# Designing a minibinder for a glycosyltransferase

The target is a glycosyltransferase family 2 protein from an uncultured Oscillibacter sp.

Target sequence, possibly a single domain: MISVIMLTYNRERLVSRAIESILNQTYRDFEFLIVDNGSTDKSGKIADTYAKQDARIRVIHRERGNIGAGRNTGLDAARGAYITFLDDDDWVEPDFLAFLWKMLEGSGADISICGTLGTIL

Starting binder: QTYEEVYGAIMFEKNKPEKKFVFIINDDDDDDDRERIFEGTISDGDDIDEMLEAIFRVVMEQISEDGDDDSERLKRKLAAMFKRLLGSQ

Structure prediction before any mutation:
């Protein structure tokens, strides 16, 4: 099982897109931990609404702190053996989890990192 | 003028005191897809920030001895990517 961790803070306009991109993943053996880092907008309520509709989602509300502390809150609560992160202002393609999983399984590594270094004109 | 956009994603197994990493990056600068693969081992993985910094150090050391003109550009792009992973949000 993969634990997907998303830290969110005051991202009410974008957090739904991020959440739905995880719910649409082709790899389905996951939990989704949304750590609300003391939002003052609707971000936390939006996350709570999704959690009521999908049992894979767990929401943790905490006081605002630094990004590392928020990520570690999610890591400490994670039940999955494998961890990945998503930013609350981003979205991922349907094969995101499957791709990262295959990198681990194919290499025998304990950590997989992928990246794109592009140029925008 | 616009600058390059970089992003990255990580997945790792919890509760291993030593971790082998594989890092695959597509550098699509100019006119081609250039895939680079880095591998290594880190021994301190309990804190996400410490894990990412350790991986970054290993990768930068592996690049440092190449001596091509592309190495310095790659280092800057990777530094930006790891900074986003460390400080995203």
């Amino acid at each position: 099982m993969i634990s997907v961790i998303m830290l969110t803070y005051n991202r009410e306009r974008l957090v739904s897109r991020a959440i739905e991109s995880i719910l649409n993943q082709t790899y389905r053996d996951f939990e989704f931990l949304i750590v609300d880092n003391g939002s003052t907008d609707k971000s936390g309520k939006i996350a709570d609404t999704y959690a009521k509709q999908d049992a894979r989602i767990r929401v943790i509300h905490r006081e605002r702190g630094n990004i590392g502390a928020g990520r570690n809150t999610g890591l400490d609560a994670a039940r999955g053996a494998y961890i990945t992160f998503l930013d609350d202002d981003d979205w991922v393609e349907p094969d995101f989890l499957a791709f990262l999983w295959k990198m681990l399984e194919g290499s025998g590594a304990d950590i997989s990192i992928c990246g794109t270094l592009g140029t925008i004109l | 003028q616009t600058y390059e956009e970089v992003y990255g994603a990580i997945m790792f197994e919890k509760n291993k005191p030593e971790k082998k990493f594989v890092f695959i990056i597509n550098d699509d600068d100019d006119d081609d897809d250039r895939e680079r693969i880095f591998e290594g081992t880190i021994s301190d993985g309990d804190d996400i920030d410490e894990m990412l910094e350790a991986i970054f150090r290993v990768v930068m050391e592996q690049i440092s001895e190449d001596g091509d003109d592309d190495s310095e550009r790659l280092k800057r792009k990777l530094a930006a990517m790891f900074k986003r992973l460390l400080g995203s949000q």

Every structure and every effect on binding described here comes from computation, not from experiment.

## Trial 1: A9W+K20S

Problem: What does A9W+K20S do to the starting binder, our first reference?

Solution: The pair is computed to be neutral, so the reference stays. On the binder's first strand, W9 touches target F96 and L100 as alanine does, and adds C114. On the second, S20 keeps its backbone hydrogen bonds and bonds further with target D110. The extra contacts bring no net gain.

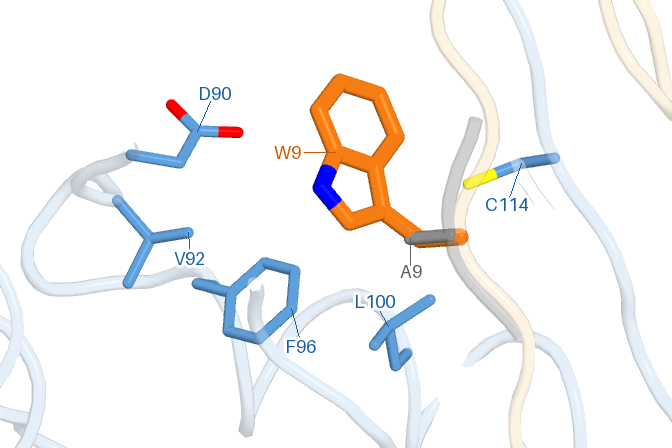
A9W among target F96, L100 and C114, with the old side chain gray, the new one orange and target residues blue. Each close-up shows one of several predicted models, with close polar atoms joined by dashes; only those that persist from model to model count as bonds in the text.

## Trial 2: M11L+K14R

Problem: How does the binder fare with M11L in its first strand and K14R in the following loop?

Solution: It outperforms in silico and becomes the reference. L11 stays against target I2, L100 and W101, trading T84 and L104 for Y82. R14 adds a hydrogen bond to the backbone of target L75. Less flexible leucine may suit the hydrophobic pocket, and arginine offers more hydrogen-bond donors, but their contributions are not separated.

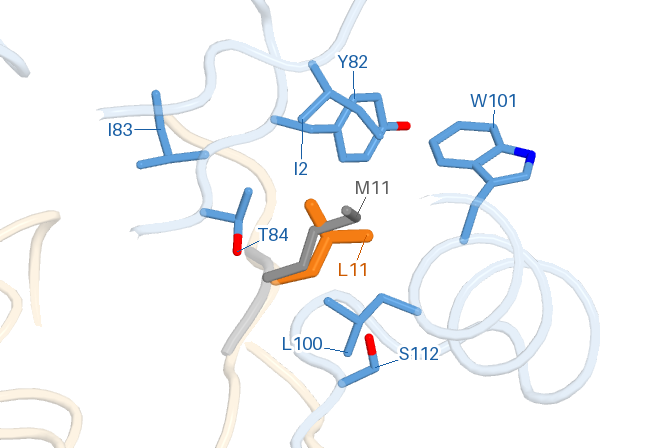
M11L with target I2, Y82, L100 and W101.

## Trial 3: A9E+I25D

Problem: What happens when A9E+I25D puts an acid on each of the first two strands?

Solution: The variant is expected to be a weaker binder and is dropped. E9 still meets target F96 and L100, a greasy setting for a charge. D25 loses isoleucine's contact with target L117 and only grazes G115, while binder N26 and D28 lose their backbone bonds to L117. Either acid could be costly.

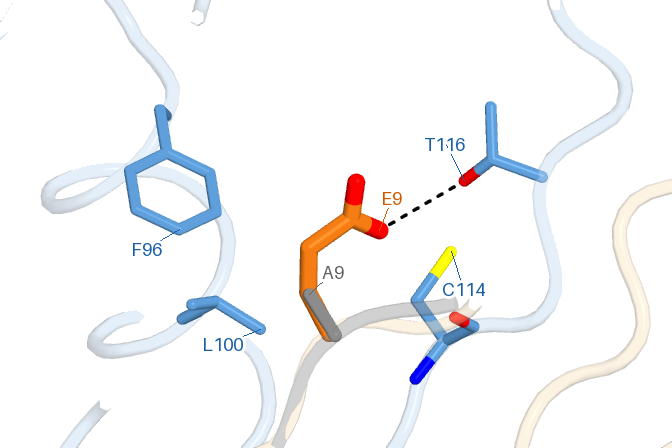
A9E beside target F96, L100 and C114.

## Trial 4: T2I+L11N

Problem: What follows from T2I near the N-terminus, together with L11N?

Solution: The design underperforms in silico by a wide margin and is discarded. Binder I2 merely brushes target residues 118–120. N11 leaves target I2, L100 and W101 for Y82 and D110. The binder shifts, breaking the backbone bonds from its Y7 and A9 to target T116 and C114. Polar asparagine probably cannot anchor the strand in the hydrophobic pocket.

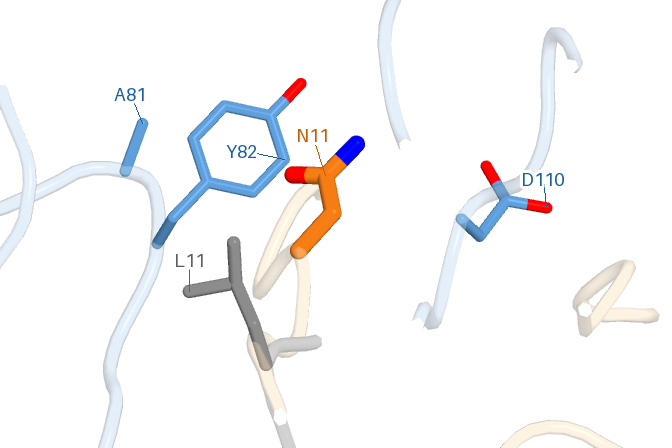
L11N near target A81, Y82 and D110, with the old binder superimposed on the new pose.

## Trial 5: L11F+K20R

Problem: How do two larger side chains, from L11F+K20R, compare with the reference?

Solution: They are computed to be unfavorable and are not kept. F11 retains leucine's partners and adds target L104, while R20 adds hydrogen bonds to the backbone of target S107 and G108. These gains do not explain the decline, though a rigid ring may fit the pocket awkwardly.

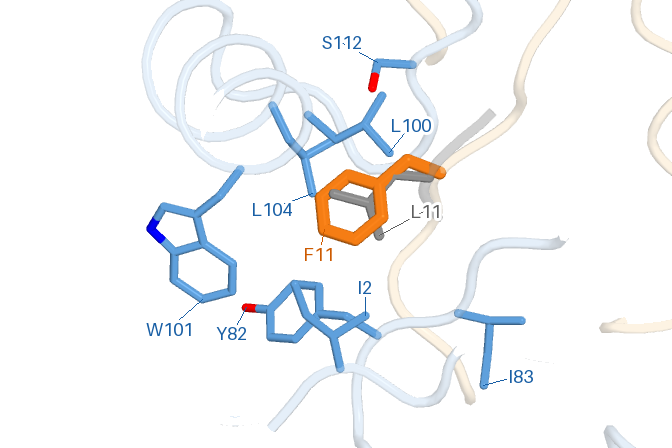
L11F among target I2, Y82, L100, W101 and L104.

## Trial 6: Y7R+F12W

Problem: What is the effect of Y7R+F12W, both on the first strand?

Solution: The variant performs on par in silico, leaving the reference in place. R7 forms a salt bridge with target D90 and a hydrogen bond to the W91 backbone. W12 adds target F85 to its packing against I83 and I111. Binder K77 loses a bond to target G118, and the changes yield no overall advantage.

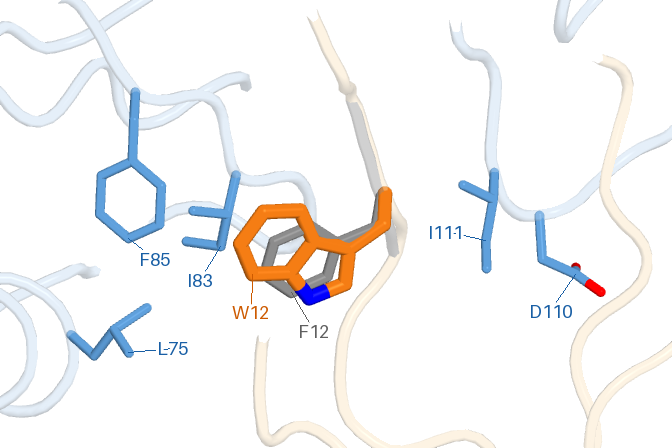
F12W beside target I83, F85 and I111.

## Trial 7: R14K+V22I

Problem: What happens if R14K restores the loop's lysine while V22I enlarges a second-strand residue?

Solution: The design is expected to bind about as well, and neither substitution is adopted. K14 gives up the hydrogen bond to target L75 but still bonds with A78 and A81. I22 touches target S107, A109 and S112, just as valine does. Unless the two effects cancel, arginine is not essential here.

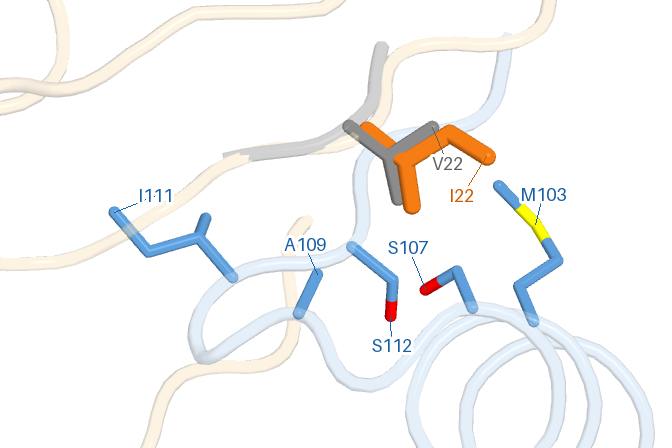
V22I with target S107, A109 and S112.

## Trial 8: K20R+D29F

Problem: How does K20R behave when paired with D29F, farther along the second strand?

Solution: This combination is computed to be neutral and is set aside. R20 again reaches the backbone of target S107 and G108, while binder position 29 has no lasting target contact as either residue. Since K20R seems tolerated, L11F becomes the likelier cause of the decline in trial 5.

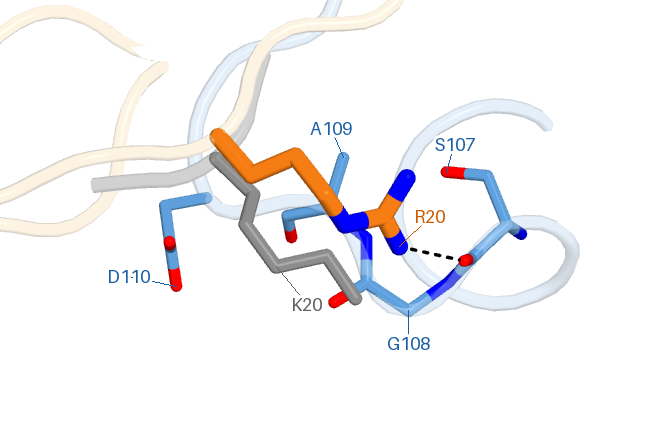
K20R near target S107, G108, A109 and D110.

## Trial 9: E13M+L86F

Problem: What comes of E13M in the first strand and L86F in the second helix?

Solution: The variant matches the reference in silico and does not replace it. M13 removes a negative charge near target D110 and rests against that residue and Y82. F86 loses leucine's backbone hydrogen bond to target R71. Relief of repulsion may be minor, or offset by the helix change.

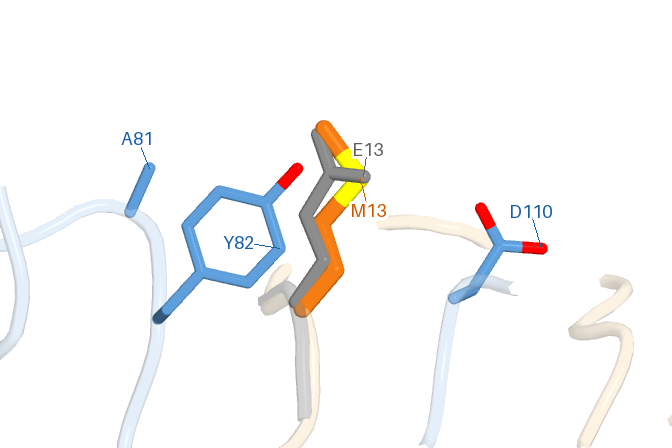
E13M beside target Y82 and D110.

## Trial 10: E5N+V22I

Problem: Does V22I make a difference alongside the loop substitution E5N?

Solution: The pair is expected to leave binding much the same, so the reference holds. N5 keeps the backbone bond to target G118, which needs no particular side chain, but loses the packing there. I22 now reaches target M103, without a net benefit.

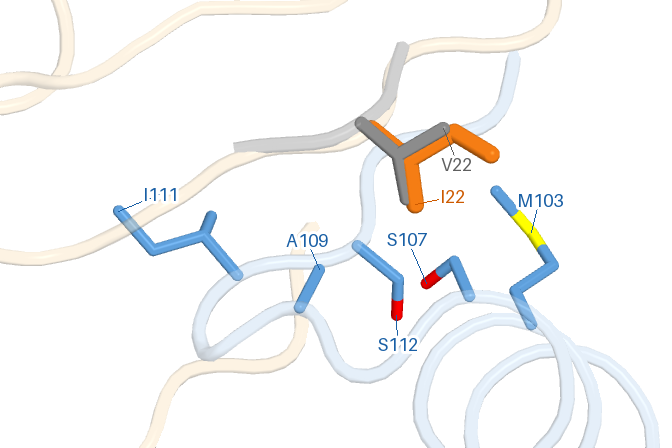
V22I with target M103, S107, A109 and S112.

## Trial 11: V22I+I25V

Problem: What if the second strand gains a methylene group at one site and loses one at another, through V22I+I25V?

Solution: The result is expected to be a stronger binder and becomes the reference. I22 again reaches target M103, and V25 adds T116 to its contacts with target G115 and L117. Both residues remain hydrophobic and β-branched, which suits a strand. Because V22I brings no gain with its earlier partners, I25V or the combination is probably responsible.

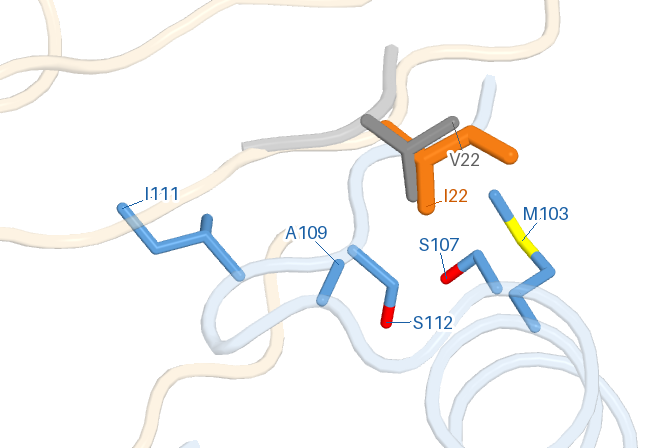
V22I among target M103, S107, A109 and S112.

## Trial 12: F21Y+L74H

Problem: How do F21Y in the second strand and L74H in the second helix affect the design?

Solution: Together they are computed to be unfavorable and are rejected. Y21 lies against target I111, as phenylalanine does. H74 loses leucine's glancing contact with target L117, and binder V25 no longer touches target T116. Both substitutions add polarity near hydrophobic target residues, so either might carry a penalty.

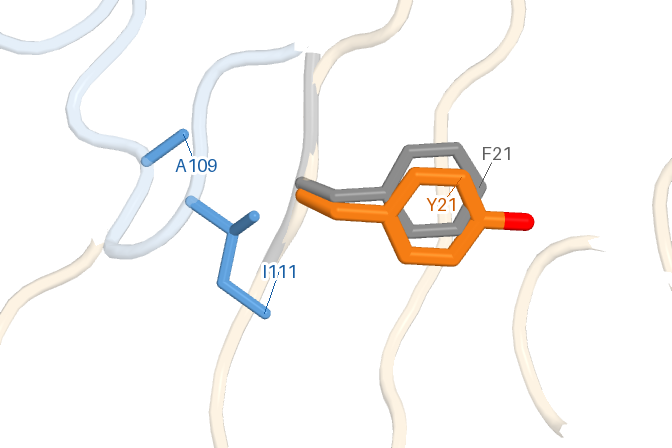
F21Y next to target A109 and I111.

## Trial 13: R14M+D28H

Problem: What does replacing two charged residues through R14M+D28H do?

Solution: The variant severely underperforms in silico and is abandoned. No reliable bound arrangement emerges, so its contacts are unknown. In the reference, R14 bonds to the backbone of target L75 and A81, and D28 pairs with target L117. Methionine's side chain cannot donate hydrogen bonds as lysine and arginine do, which may matter, but D28H could also be responsible.

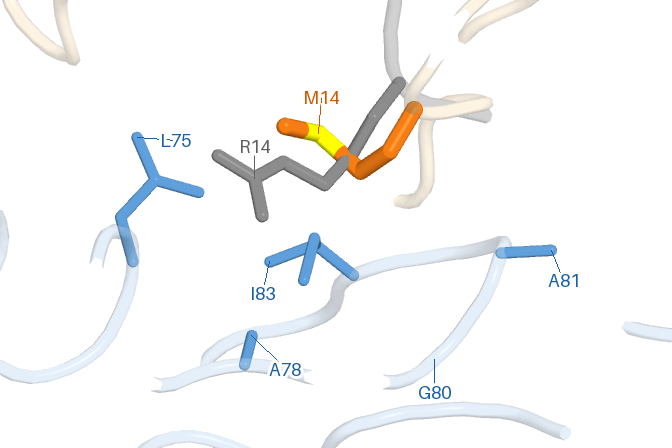
R14M with target L75, A78, A81 and I83.

## Trial 14: V6L+F21Y

Problem: How does F21Y fare with V6L, on the first strand, as its partner?

Solution: This design is expected to be a weaker binder, and the reference stands. L6 extends valine's contact with target L117 to G118 and I120, while Y21 still meets target I111. No lost contact explains the result. F21Y is shared with trial 12, suggesting that its hydroxyl is poorly accommodated, although it is never tested alone.

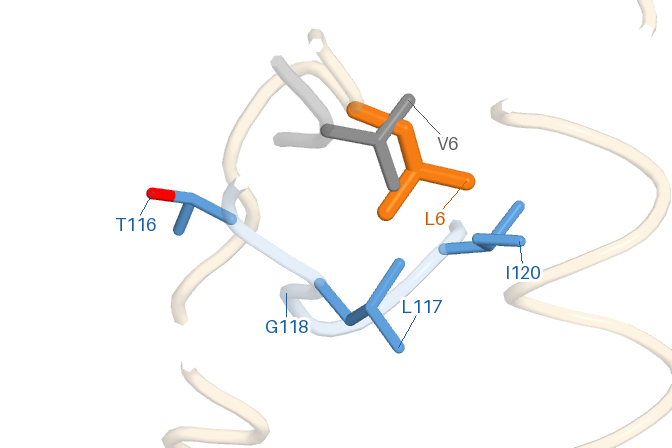
V6L near target L117, G118 and I120.

## Trial 15: E13K+F23M

Problem: What results from the charge reversal E13K, combined with F23M in the second strand?

Solution: The pair is computed to be favorable and gives a new reference. K13 lies against target Y82 and D110, replacing a like charge near D110 with an opposite one, though no salt bridge appears. M23 keeps phenylalanine's contact with target I113, and binder V25 loses its contact with target T116. Since uncharged M13 brings no gain in trial 9, the positive charge may help, as may methionine's flexibility.

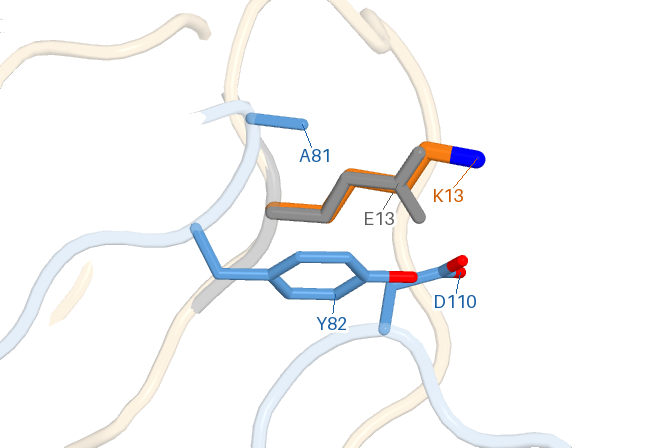
E13K beside target Y82 and D110.

## Trial 16: E5L+D29N

Problem: What is the effect of removing two acids with E5L+D29N?

Solution: The variant is level with the reference in silico and is not retained. L5 preserves the backbone bond to target G118 and adds packing against I120. N29, like aspartate, makes no stable target contact. Both sites appear tolerant, consistent with trials 8 and 10.

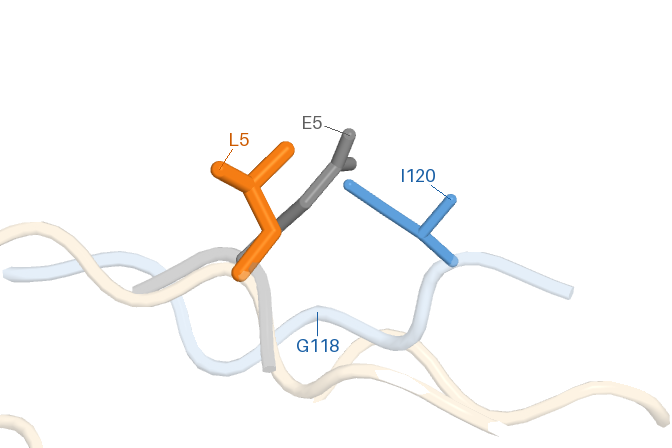
E5L near target G118 and I120.

## Trial 17: D28L+L85M

Problem: How does the binder respond to D28L in the second strand and L85M in the second helix?

Solution: It is expected to bind comparably, so the reference is unchanged. L28 keeps its backbone bond to target L117 and adds packing there and on T116. Binder M85 and L86 lose their backbone bonds to target R71. Gains and losses may balance, and aspartate does not appear essential at position 28.

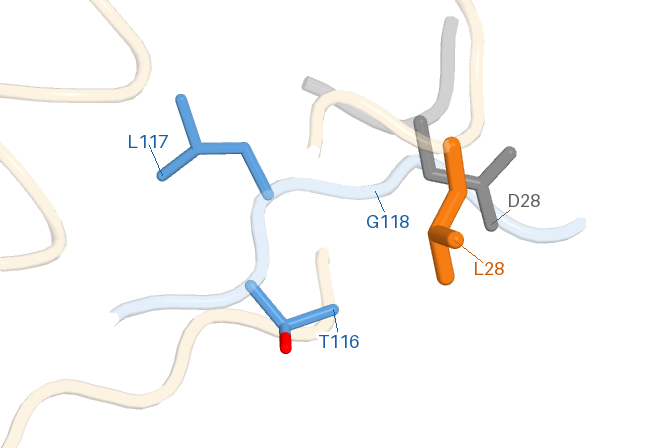
D28L beside target T116, L117 and G118.

## Trial 18: E4P+Y7K

Problem: What do E4P in the N-terminal loop and Y7K in the first strand contribute?

Solution: They are computed to be neutral and are not carried forward. P4 only skims target G118 and T119. K7 keeps the backbone bond to target T116 and forms a salt bridge with D90. As with R7, the bridge brings no net gain, perhaps because water competes for the charges.

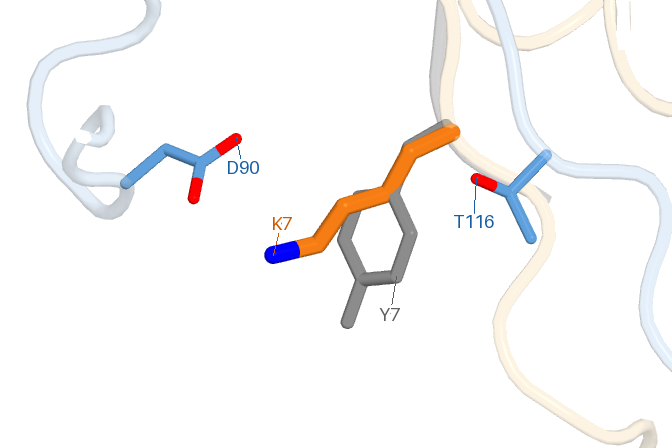
Y7K with target D90 and T116.

## The final design

The best design is the reference from trial 15. It carries M11L+E13K+K14R+V22I+F23M+I25V, has a confidently predicted interface and is expected to be a far stronger binder than the starting design.

Final binder: QTYEEVYGAILFKRNKPEKKFIMIVNDDDDDDDRERIFEGTISDGDDIDEMLEAIFRVVMEQISEDGDDDSERLKRKLAAMFKRLLGSQ

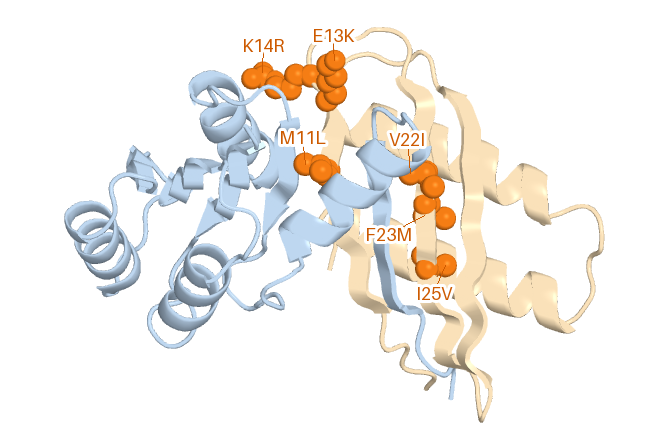
The final complex, with the target pale blue, the binder pale orange and side chains that differ from the start as orange spheres.

## What this target wants

The predictions favor two binder strands, spanning roughly positions 5–14 and 20–28, that pair through their backbones with target residues 110–118, with the first also pairing along 81–83. Hydrophobic side chains support this framework, including binder helix residues against target F85, I111, I113 and L117.

At binder position 11, the predictions favor leucine in the pocket formed by target I2, Y82, L100 and W101. They also favor phenylalanine at 21 against target I111, and moderately sized hydrophobic residues at 22, 23 and 25, with isoleucine, methionine and valine the best combination tried. Lysine suits position 13 near target D110, and arginine or lysine at 14 can bond to the target backbone.

The computed results argue against asparagine or phenylalanine at 11, tyrosine at 21, and the pairs A9E+I25D and R14M+D28H, bearing in mind that every substitution is tested with a partner. Added contacts at positions 5, 7 and 20 bring no clear predicted benefit, so preserving the strand pairing and its hydrophobic fit comes first.